Fitting a minibinder to an ESAT-6-like protein

A tryptophan sits near the middle of a long helical surface on an ESAT-6-like protein from Mycolicibacterium. Its broad ring offers both a greasy face and an NH group that can donate a hydrogen bond. Leucines, valines and an isoleucine extend the nonpolar surface around it, with several acidic residues alongside.

The target sequence: MAGVLRMQIEETVTTAQSLANRADDLGRELADIARNWSDLTGTWIGKAGSAYEAAWDEWHQDAKVVVAVLQEHSSLLVQSAALLAEHEDRASSALGRVHDSGEPT

The starting design, a 63-residue minibinder with two helices: MKRILRAVQILRRLFRRLKKIIKAMKSSPDDPDDESESKAEALPGILAELREALRDFVRRARR

The two are predicted to dock like this:
Amino acid sequence: MAGVLRMQIEETVTTAQSLANRADDLGRELADIARNWSDLTGTWIGKAGSAYEAAWDEWHQDAKVVVAVLQEHSSLLVQSAALLAEHEDRASSALGRVHDSGEPT
Amino acid sequence: MKRILRAVQILRRLFRRLKKIIKAMKSSPDDPDDESESKAEALPGILAELREALRDFVRRARR
């Protein structure tokens, strides 16, 4: 039981770190997309770009929100995993003591 | 948690697809004229589809 819970905690930490890394990657990809968009529309002289700018701006704002939510979510998951790991260390020590002191094989 | 990681994978694919489209449009500015404008005319529809995918992600994440 203690080994299964510790394994779940380790998976949670790994998942939270993976989510944080992926959220950061998405943020960098979004910045790169925005740079490429700016380069592209900089070559569009005149009026053709204004309709596309509205669609882009709407998408870009929504994408920024999604990235920010992912980054916040990953931060909360890291915090939760740290609390679970601290709790598991206490529970594991208590179980180890009962196991050692109470029941020789 | 796995649901969120799967949604992130979908978003990553969509971001990469959009980036590829924009880069393709950038690398053809000197191309015979109409090809760049034809891709540009398709772009608002592509952005709308991607926006709906982002909104669907937000709806799923809130649940």

In each round, a script made one or more substitutions in the working design, meaning the best design so far. Every structure and outcome described here was predicted by computer, and none was measured.

Round 1 changed binder Phe15 to Trp. In the first helix, the phenylalanine had rested against target Leu26, Glu29, Ile33 and the central tryptophan, Trp59. The variant came out ahead in the prediction and became the working design. The larger ring kept those neighbours and also reached target Leu30, Ala63 and Val67, so it may have filled this nonpolar patch better, at least in this version of the binder.

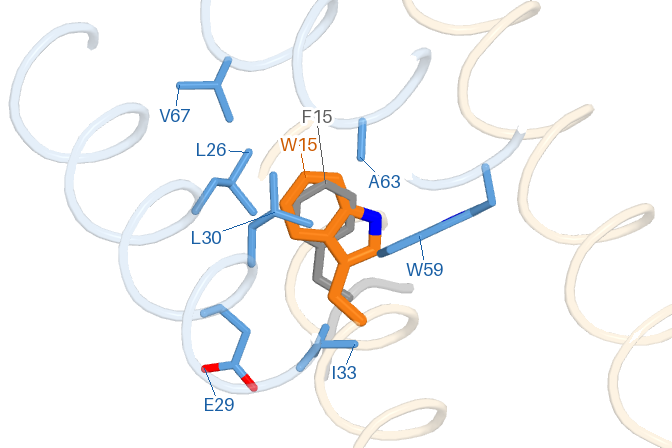
Binder Phe15 to Trp, with the old side chain gray, the new one orange and target residues, including Leu26, Ile33 and Trp59, blue. In every panel, a dashed line is a polar contact in that particular model; the text follows the consensus of the predictions, so the two can differ.

Round 2 combined Trp15 to Tyr, Lys19 to Gln, Glu37 to Ala and Arg51 to Asn. Binder Trp15 had occupied the central patch, while Glu37 had no lasting contact. Lys19 had formed salt bridges with target Glu29 and Asp32, and Arg51 with target Glu58 and Asp62. The result was far inferior by the score, and the binder could not be placed reliably on the target. Losing ring bulk and charge pairing together is a possible cause.

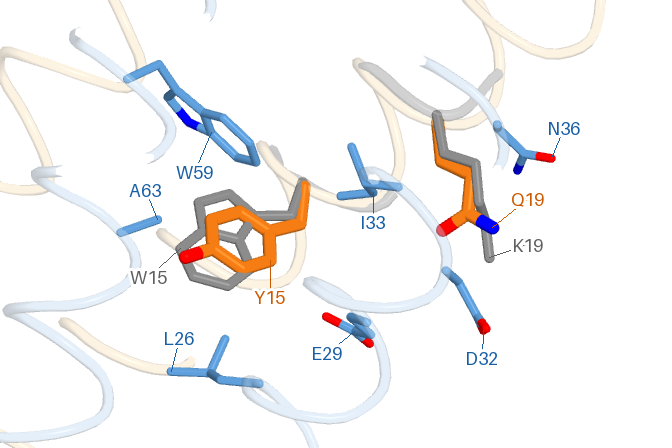
Binder Trp15 to Tyr and Lys19 to Gln, with target Glu29, Asp32, Ile33 and Trp59.

Round 3 brought Ile22 to Leu, Lys26 to Gln, Ala40 to Ile and Leu47 to Gln. Binder Ile22 had touched target Asn36, Trp37 and Leu40, and Lys26 had bonded to target Asn36 and Asp39. Binder Ala40 had met target Tyr52, and Leu47 had nestled among target Trp37, Ala55, Trp56 and Trp59. This set fell far behind in the prediction, with no dependable binding arrangement. A polar glutamine among tryptophans is a plausible culprit, though it was not tested alone.

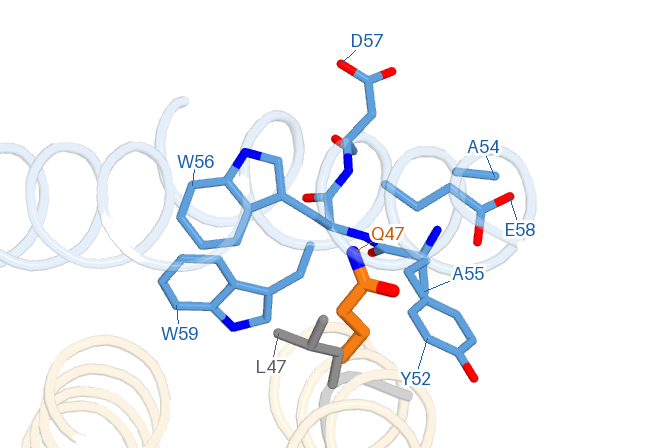
Binder Leu47 to Gln, laid onto the earlier design's pose, with target Ala55, Trp56 and Trp59.

Round 4 tried Leu5 to Lys, Lys26 to Tyr, Leu43 to Phe and Ala61 to Leu. Binder Leu5 had lain against target Ser18 and Leu19, Lys26 had paired with target Asp39, Leu43 had touched target Trp37, and Ala61 had grazed target Val69 and His73. By the score, the variant was greatly inferior. Its position on the target was too uncertain for contacts to explain why.

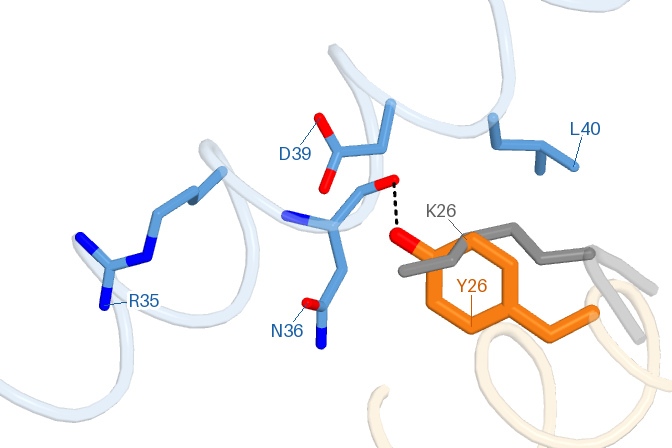
Binder Lys26 to Tyr, with target Arg35, Asn36, Asp39 and Leu40.

Round 5 changed Leu50 to Thr in the binder's second helix, where the leucine had only brushed target Trp59. The modelled interface improved, and Thr50 joined the working design. The threonine formed a hydrogen bond with Trp59. A hydroxyl can accept a bond from the ring's NH, which was probably worth more than a marginal nonpolar touch.

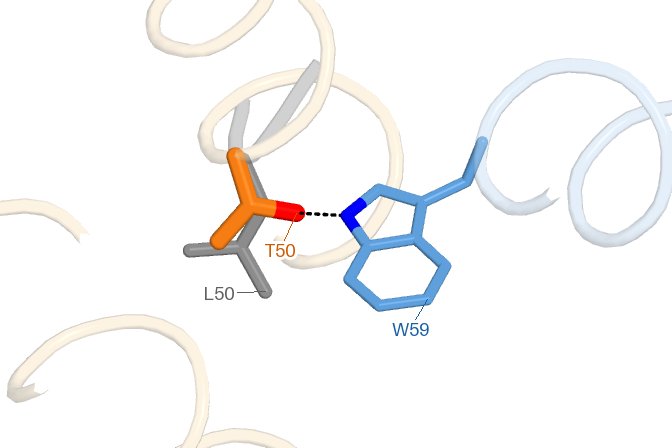
Binder Leu50 to Thr, beside target Trp59.

Round 6 changed binder Leu54 to Ile, one turn further along, where the leucine had sat against target Trp59, Asp62, Ala63 and Val66. The two designs came out about level, and Leu54 stayed. Isoleucine reached the same residues, suggesting that this spot tolerated either branching pattern.

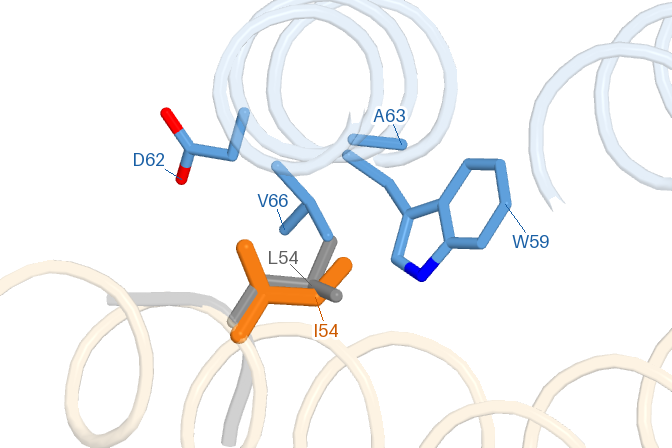
Binder Leu54 to Ile, with target Trp59, Asp62, Ala63 and Val66.

Round 7 returned binder Trp15 to Phe. The tryptophan had been touching target Leu26, Glu29, Leu30, Ile33, Trp59 and Ala63. The score hardly moved, so Trp15 remained. With Thr50 present, phenylalanine reached all the same partners, which tempers the lesson of round 1: the advantage of the larger ring seemed to depend on the rest of the design.

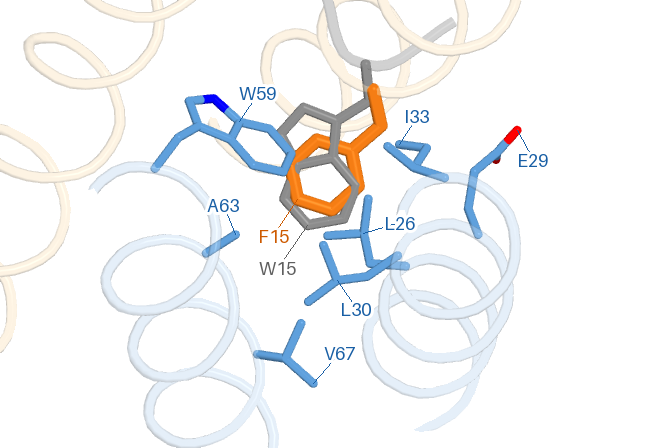
Binder Trp15 to Phe, with target Leu26, Leu30, Ile33 and Trp59.

Round 8 combined Ile22 to Val, Leu43 to Phe, Arg51 to Gln and Leu54 to Lys. Binder Ile22 and Leu43 had both touched target Trp37, Arg51 had paired with target Glu58 and Asp62, and Leu54 had covered the patch beside target Trp59. The modelled interface deteriorated sharply. Lys54 gained a salt bridge to Asp62 but left target Trp59 and Ala63, Val22 no longer reached target Leu40, and the salt bridges from binder positions 51 and 55 vanished. The new charge pair apparently could not repay those combined losses.

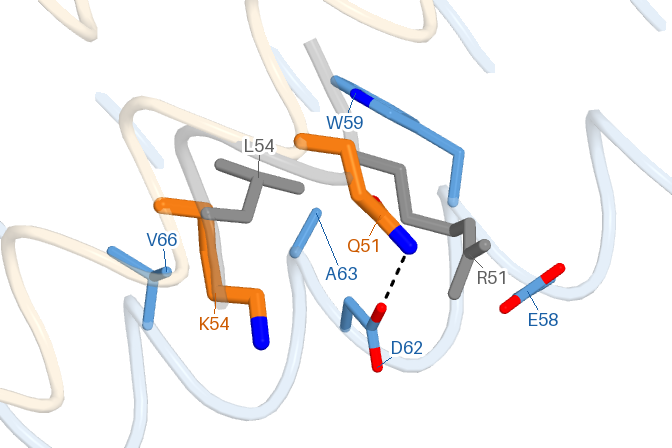
Binder Leu54 to Lys and Arg51 to Gln, with target Glu58, Trp59, Asp62 and Val66.

Round 9 changed binder Lys26 to Ile. The lysine had made a hydrogen bond to target Asn36 and a salt bridge to Asp39, while leaning on target Leu40. The prediction was essentially a tie, and Lys26 stayed. Isoleucine gave up the polar bonds but still touched Asn36 and Leu40, so nonpolar contact may have been enough here.

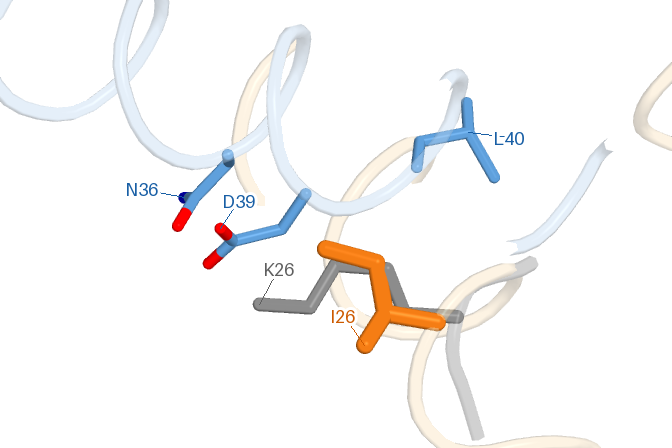
Binder Lys26 to Ile, with target Asn36, Asp39 and Leu40.

Round 10 changed Phe57 to Met, late in the binder's second helix, where the ring had lain on target Val66 and Leu70. The variant was inferior by the score. Methionine reached the same pair, but neighbouring binder Val58 lost target Val65 and Val69, and binder Leu47 lost target Trp37. A flexible chain may have seated the helix less well than a rigid ring.

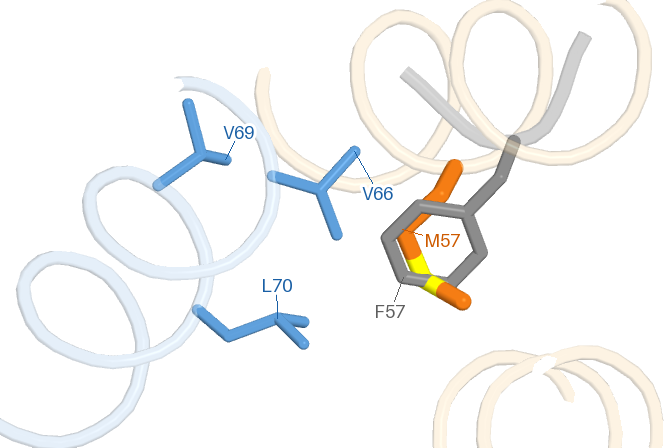
Binder Phe57 to Met, with target Val66, Val69 and Leu70.

Round 11 grouped Leu18 to Met, Ala40 to Gly, Arg55 to Val and Val58 to Asn. Binder Leu18 had touched target Trp59, Ala40 had a backbone hydrogen bond to target Tyr52, Arg55 had paired with target Asp62, and Val58 had met target Val65, Val66 and Val69. The group came out behind in the prediction. Met18 and Gly40 preserved the earlier contacts, but Val55 could form no salt bridge and Asn58 retained only Val65. Either loss could have contributed.

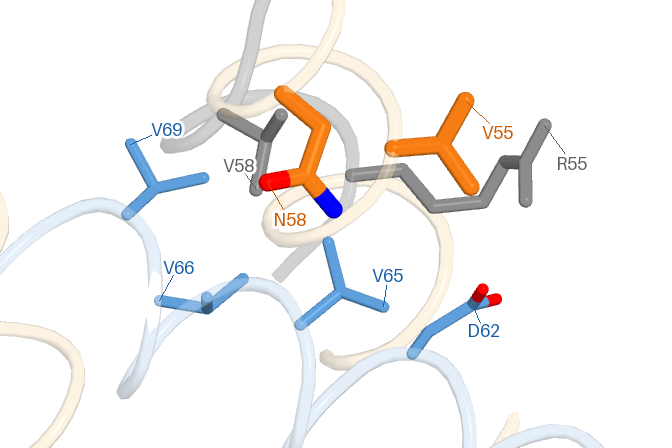
Binder Val58 to Asn and Arg55 to Val, with target Asp62, Val65, Val66 and Val69.

Round 12 changed binder Arg55 to Phe on its own. The arginine's contact had been its salt bridge with target Asp62. This design landed far behind in the prediction. The ring lay against Asp62 without offering a charge, and binder Leu47, Leu54 and Val58 each lost some packing. Together with round 11, this suggested that the aspartate favored a positive partner at this position.

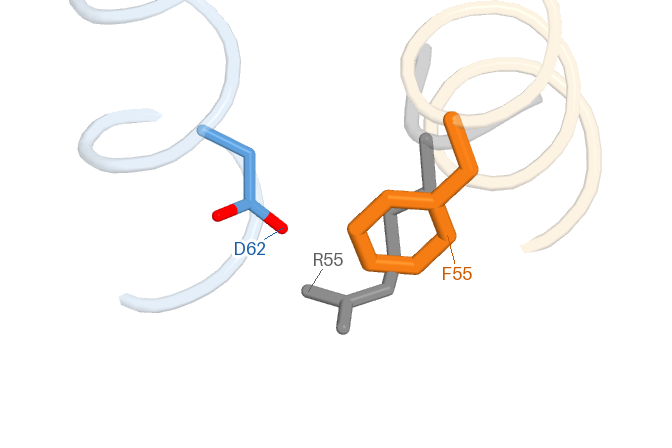
Binder Arg55 to Phe, beside target Asp62.

Round 13 changed binder Arg51 to Lys. The arginine had bridged target Glu58 and Asp62 and touched Trp59. Neither design was clearly superior by the score, and Arg51 was retained. Lysine paired only with Glu58, which perhaps sufficed because binder Arg55 still served Asp62.

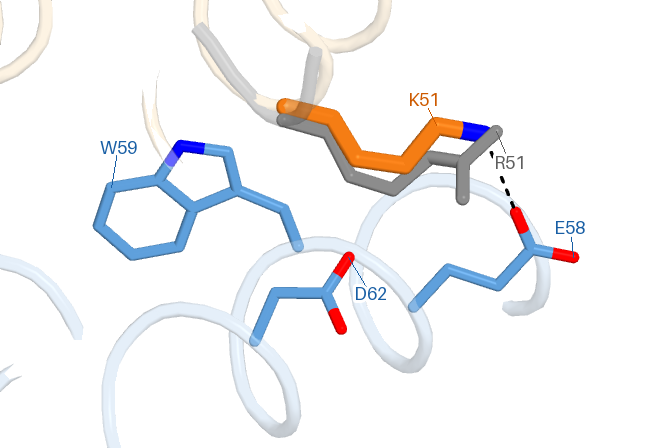
Binder Arg51 to Lys, with target Glu58, Trp59 and Asp62.

Round 14 brought Arg12 to Leu, Lys19 to Arg, Lys26 to Ile and Ala61 to Val. Binder Arg12 had touched target Leu26, the lysines had paired with target Glu29, Asp32 and Asp39, and Ala61 had met target His73. The modelled interface held roughly steady, leaving the working design unchanged. The lysines' salt bridges disappeared, while Leu12 added target Asp25 and Glu29, and Val61 added target Val69. Gains and losses may have cancelled.

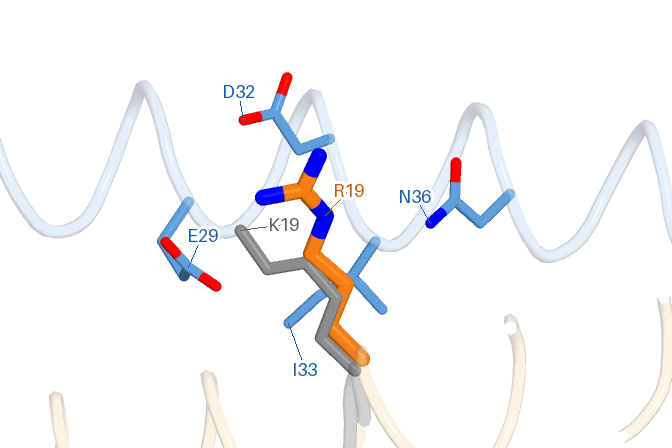
Binder Lys19 to Arg, with target Glu29, Asp32, Ile33 and Asn36.

Round 15 changed binder Thr50 to Asn, replacing the hydroxyl that had bonded to target Trp59. The prediction put the two about even, and Thr50 stayed. Asparagine also formed a hydrogen bond with Trp59, supporting the idea that a small polar partner mattered more than its exact identity.

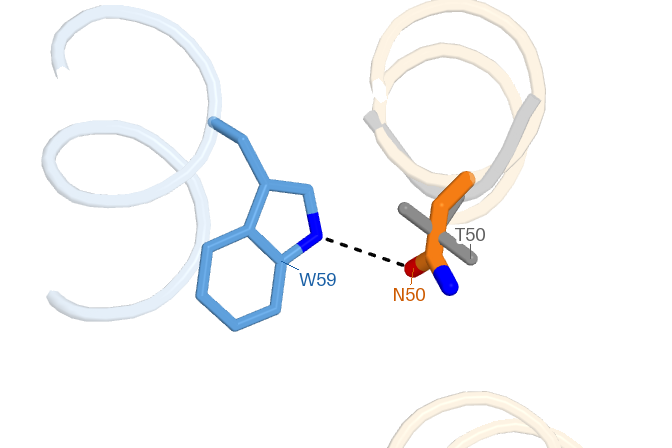
Binder Thr50 to Asn, beside target Trp59.

Round 16 changed binder Leu47 to Met. The leucine had been tucked among target Trp37, Ala55, Trp56 and Trp59. The modelled interface deteriorated. Methionine lost Trp59 while keeping the others, so leucine's branched shape probably fitted this aromatic cluster better.

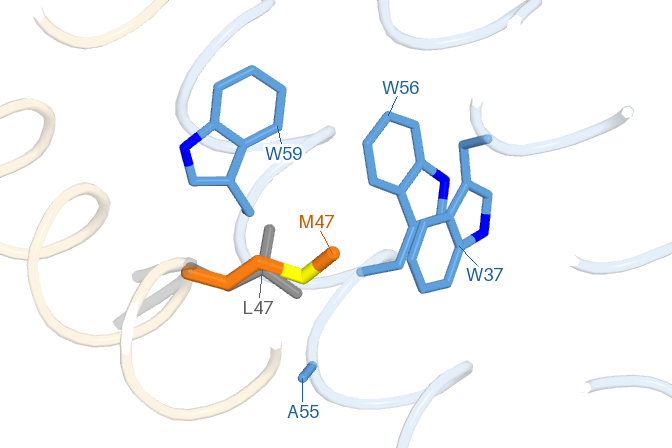
Binder Leu47 to Met, with target Trp37, Ala55, Trp56 and Trp59.

Round 17 changed binder Phe57 to Tyr, adding a hydroxyl to the ring that had rested on target Val66 and Leu70. The variant proved far inferior by the score. Tyrosine kept both neighbours, although contacts slipped elsewhere, including that of binder Leu47 with target Trp37. A hydroxyl can be costly in nonpolar surroundings, but the contacts alone did not explain so large a drop.

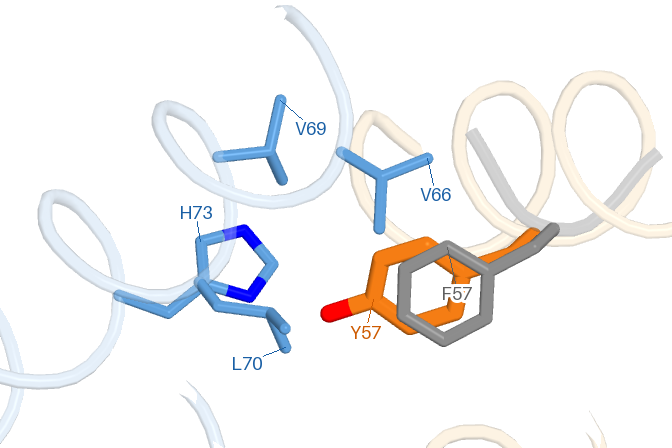
Binder Phe57 to Tyr, with target Val66, Val69, Leu70 and His73.

Round 18 changed Val8 to Ser in the binder's first helix, where valine had touched target Arg22, Leu26 and Leu70. Serine was superior by the score and entered the working design. It let go of Leu26 but formed a hydrogen bond with Arg22, as did the backbone of binder Leu5, while binder Trp15 gained target Val66 and Val67. The small polar residue probably accommodated the arginine better.

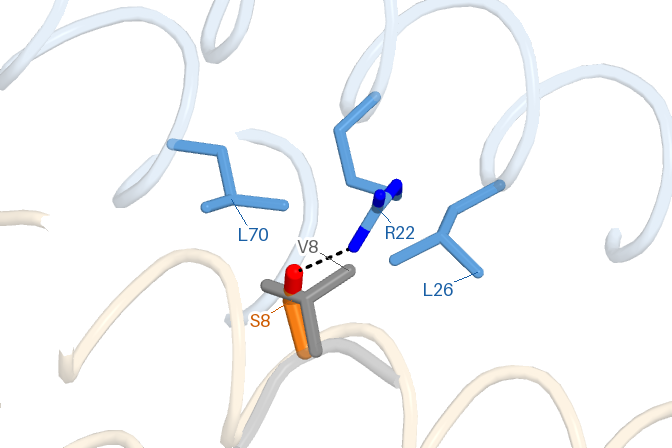
Binder Val8 to Ser, with target Arg22, Leu26 and Leu70.

Round 19 combined Lys19 to Asn, Pro29 to Lys, Ser38 to Arg and Pro44 to Leu. Binder Lys19 had paired with target Glu29 and Asp32, Pro44 had touched target Tyr52, and Pro29 and Ser38 had no persistent contacts. The combination came out ahead in the prediction, and all four were kept. Asn19 made hydrogen bonds to target Glu29, Asp32 and Asn36, Leu44 stayed on Tyr52, and Lys29 and Arg38 found no regular partners. The new bonds may have helped, as may removing a proline from a helix, but their effects could not be separated.

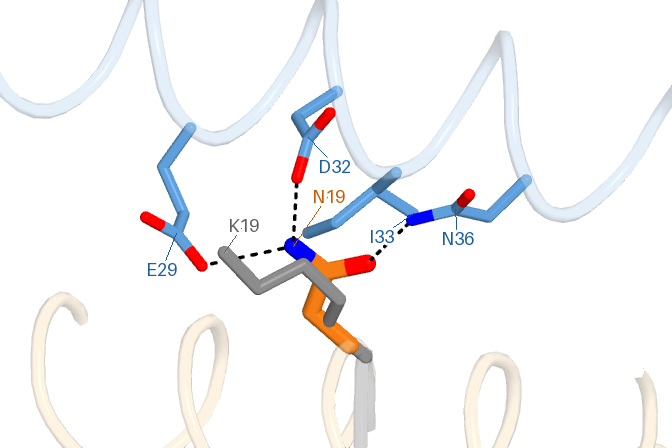
Binder Lys19 to Asn, with target Glu29, Asp32, Ile33 and Asn36.

That design was the best overall, far superior to the start by the score and with a confidently predicted interface. It carried Val8 to Ser, Phe15 to Trp, Lys19 to Asn, Pro29 to Lys, Ser38 to Arg, Pro44 to Leu and Leu50 to Thr.

Its sequence: MKRILRASQILRRLWRRLNKIIKAMKSSKDDPDDESERKAEALLGILAETREALRDFVRRARR

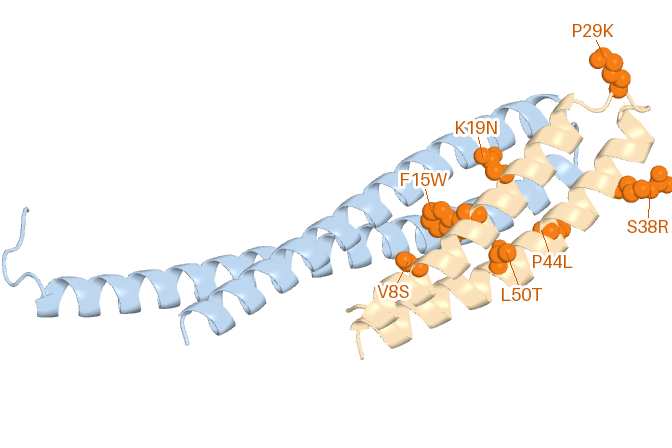
The whole final complex, with the target pale blue, the binder pale orange and side chains that differ from the start as orange spheres.

For this target, the predictions favored a well-fitted nonpolar core. On the binder, that meant Trp or Phe at 15 against target Leu26, Ile33 and Trp59, leucine at 47 among the target's tryptophans, Leu or Ile at 54, and phenylalanine at 57 over target Val66 and Leu70. Binder Ile22 and Val58 extended this surface, though neither was tested alone.

Around the core, they favored specific polar partners: serine at binder position 8 for target Arg22, Thr or Asn at 50 for target Trp59, Arg or Lys at 51 for target Glu58, and arginine at 55 for target Asp62. Asparagine at 19 was supported only as part of a group, and the salt bridge from 26 appeared dispensable.

The clearest things to avoid, by these predictions, were methionine at binder position 47, methionine or tyrosine at 57, and phenylalanine in place of the charge at 55. Combinations that put polar or charged side chains at 47, 54 or 58 also fell behind. Where a single polar substitution helped the modelled interface, it had a hydrogen-bonding partner waiting on the target.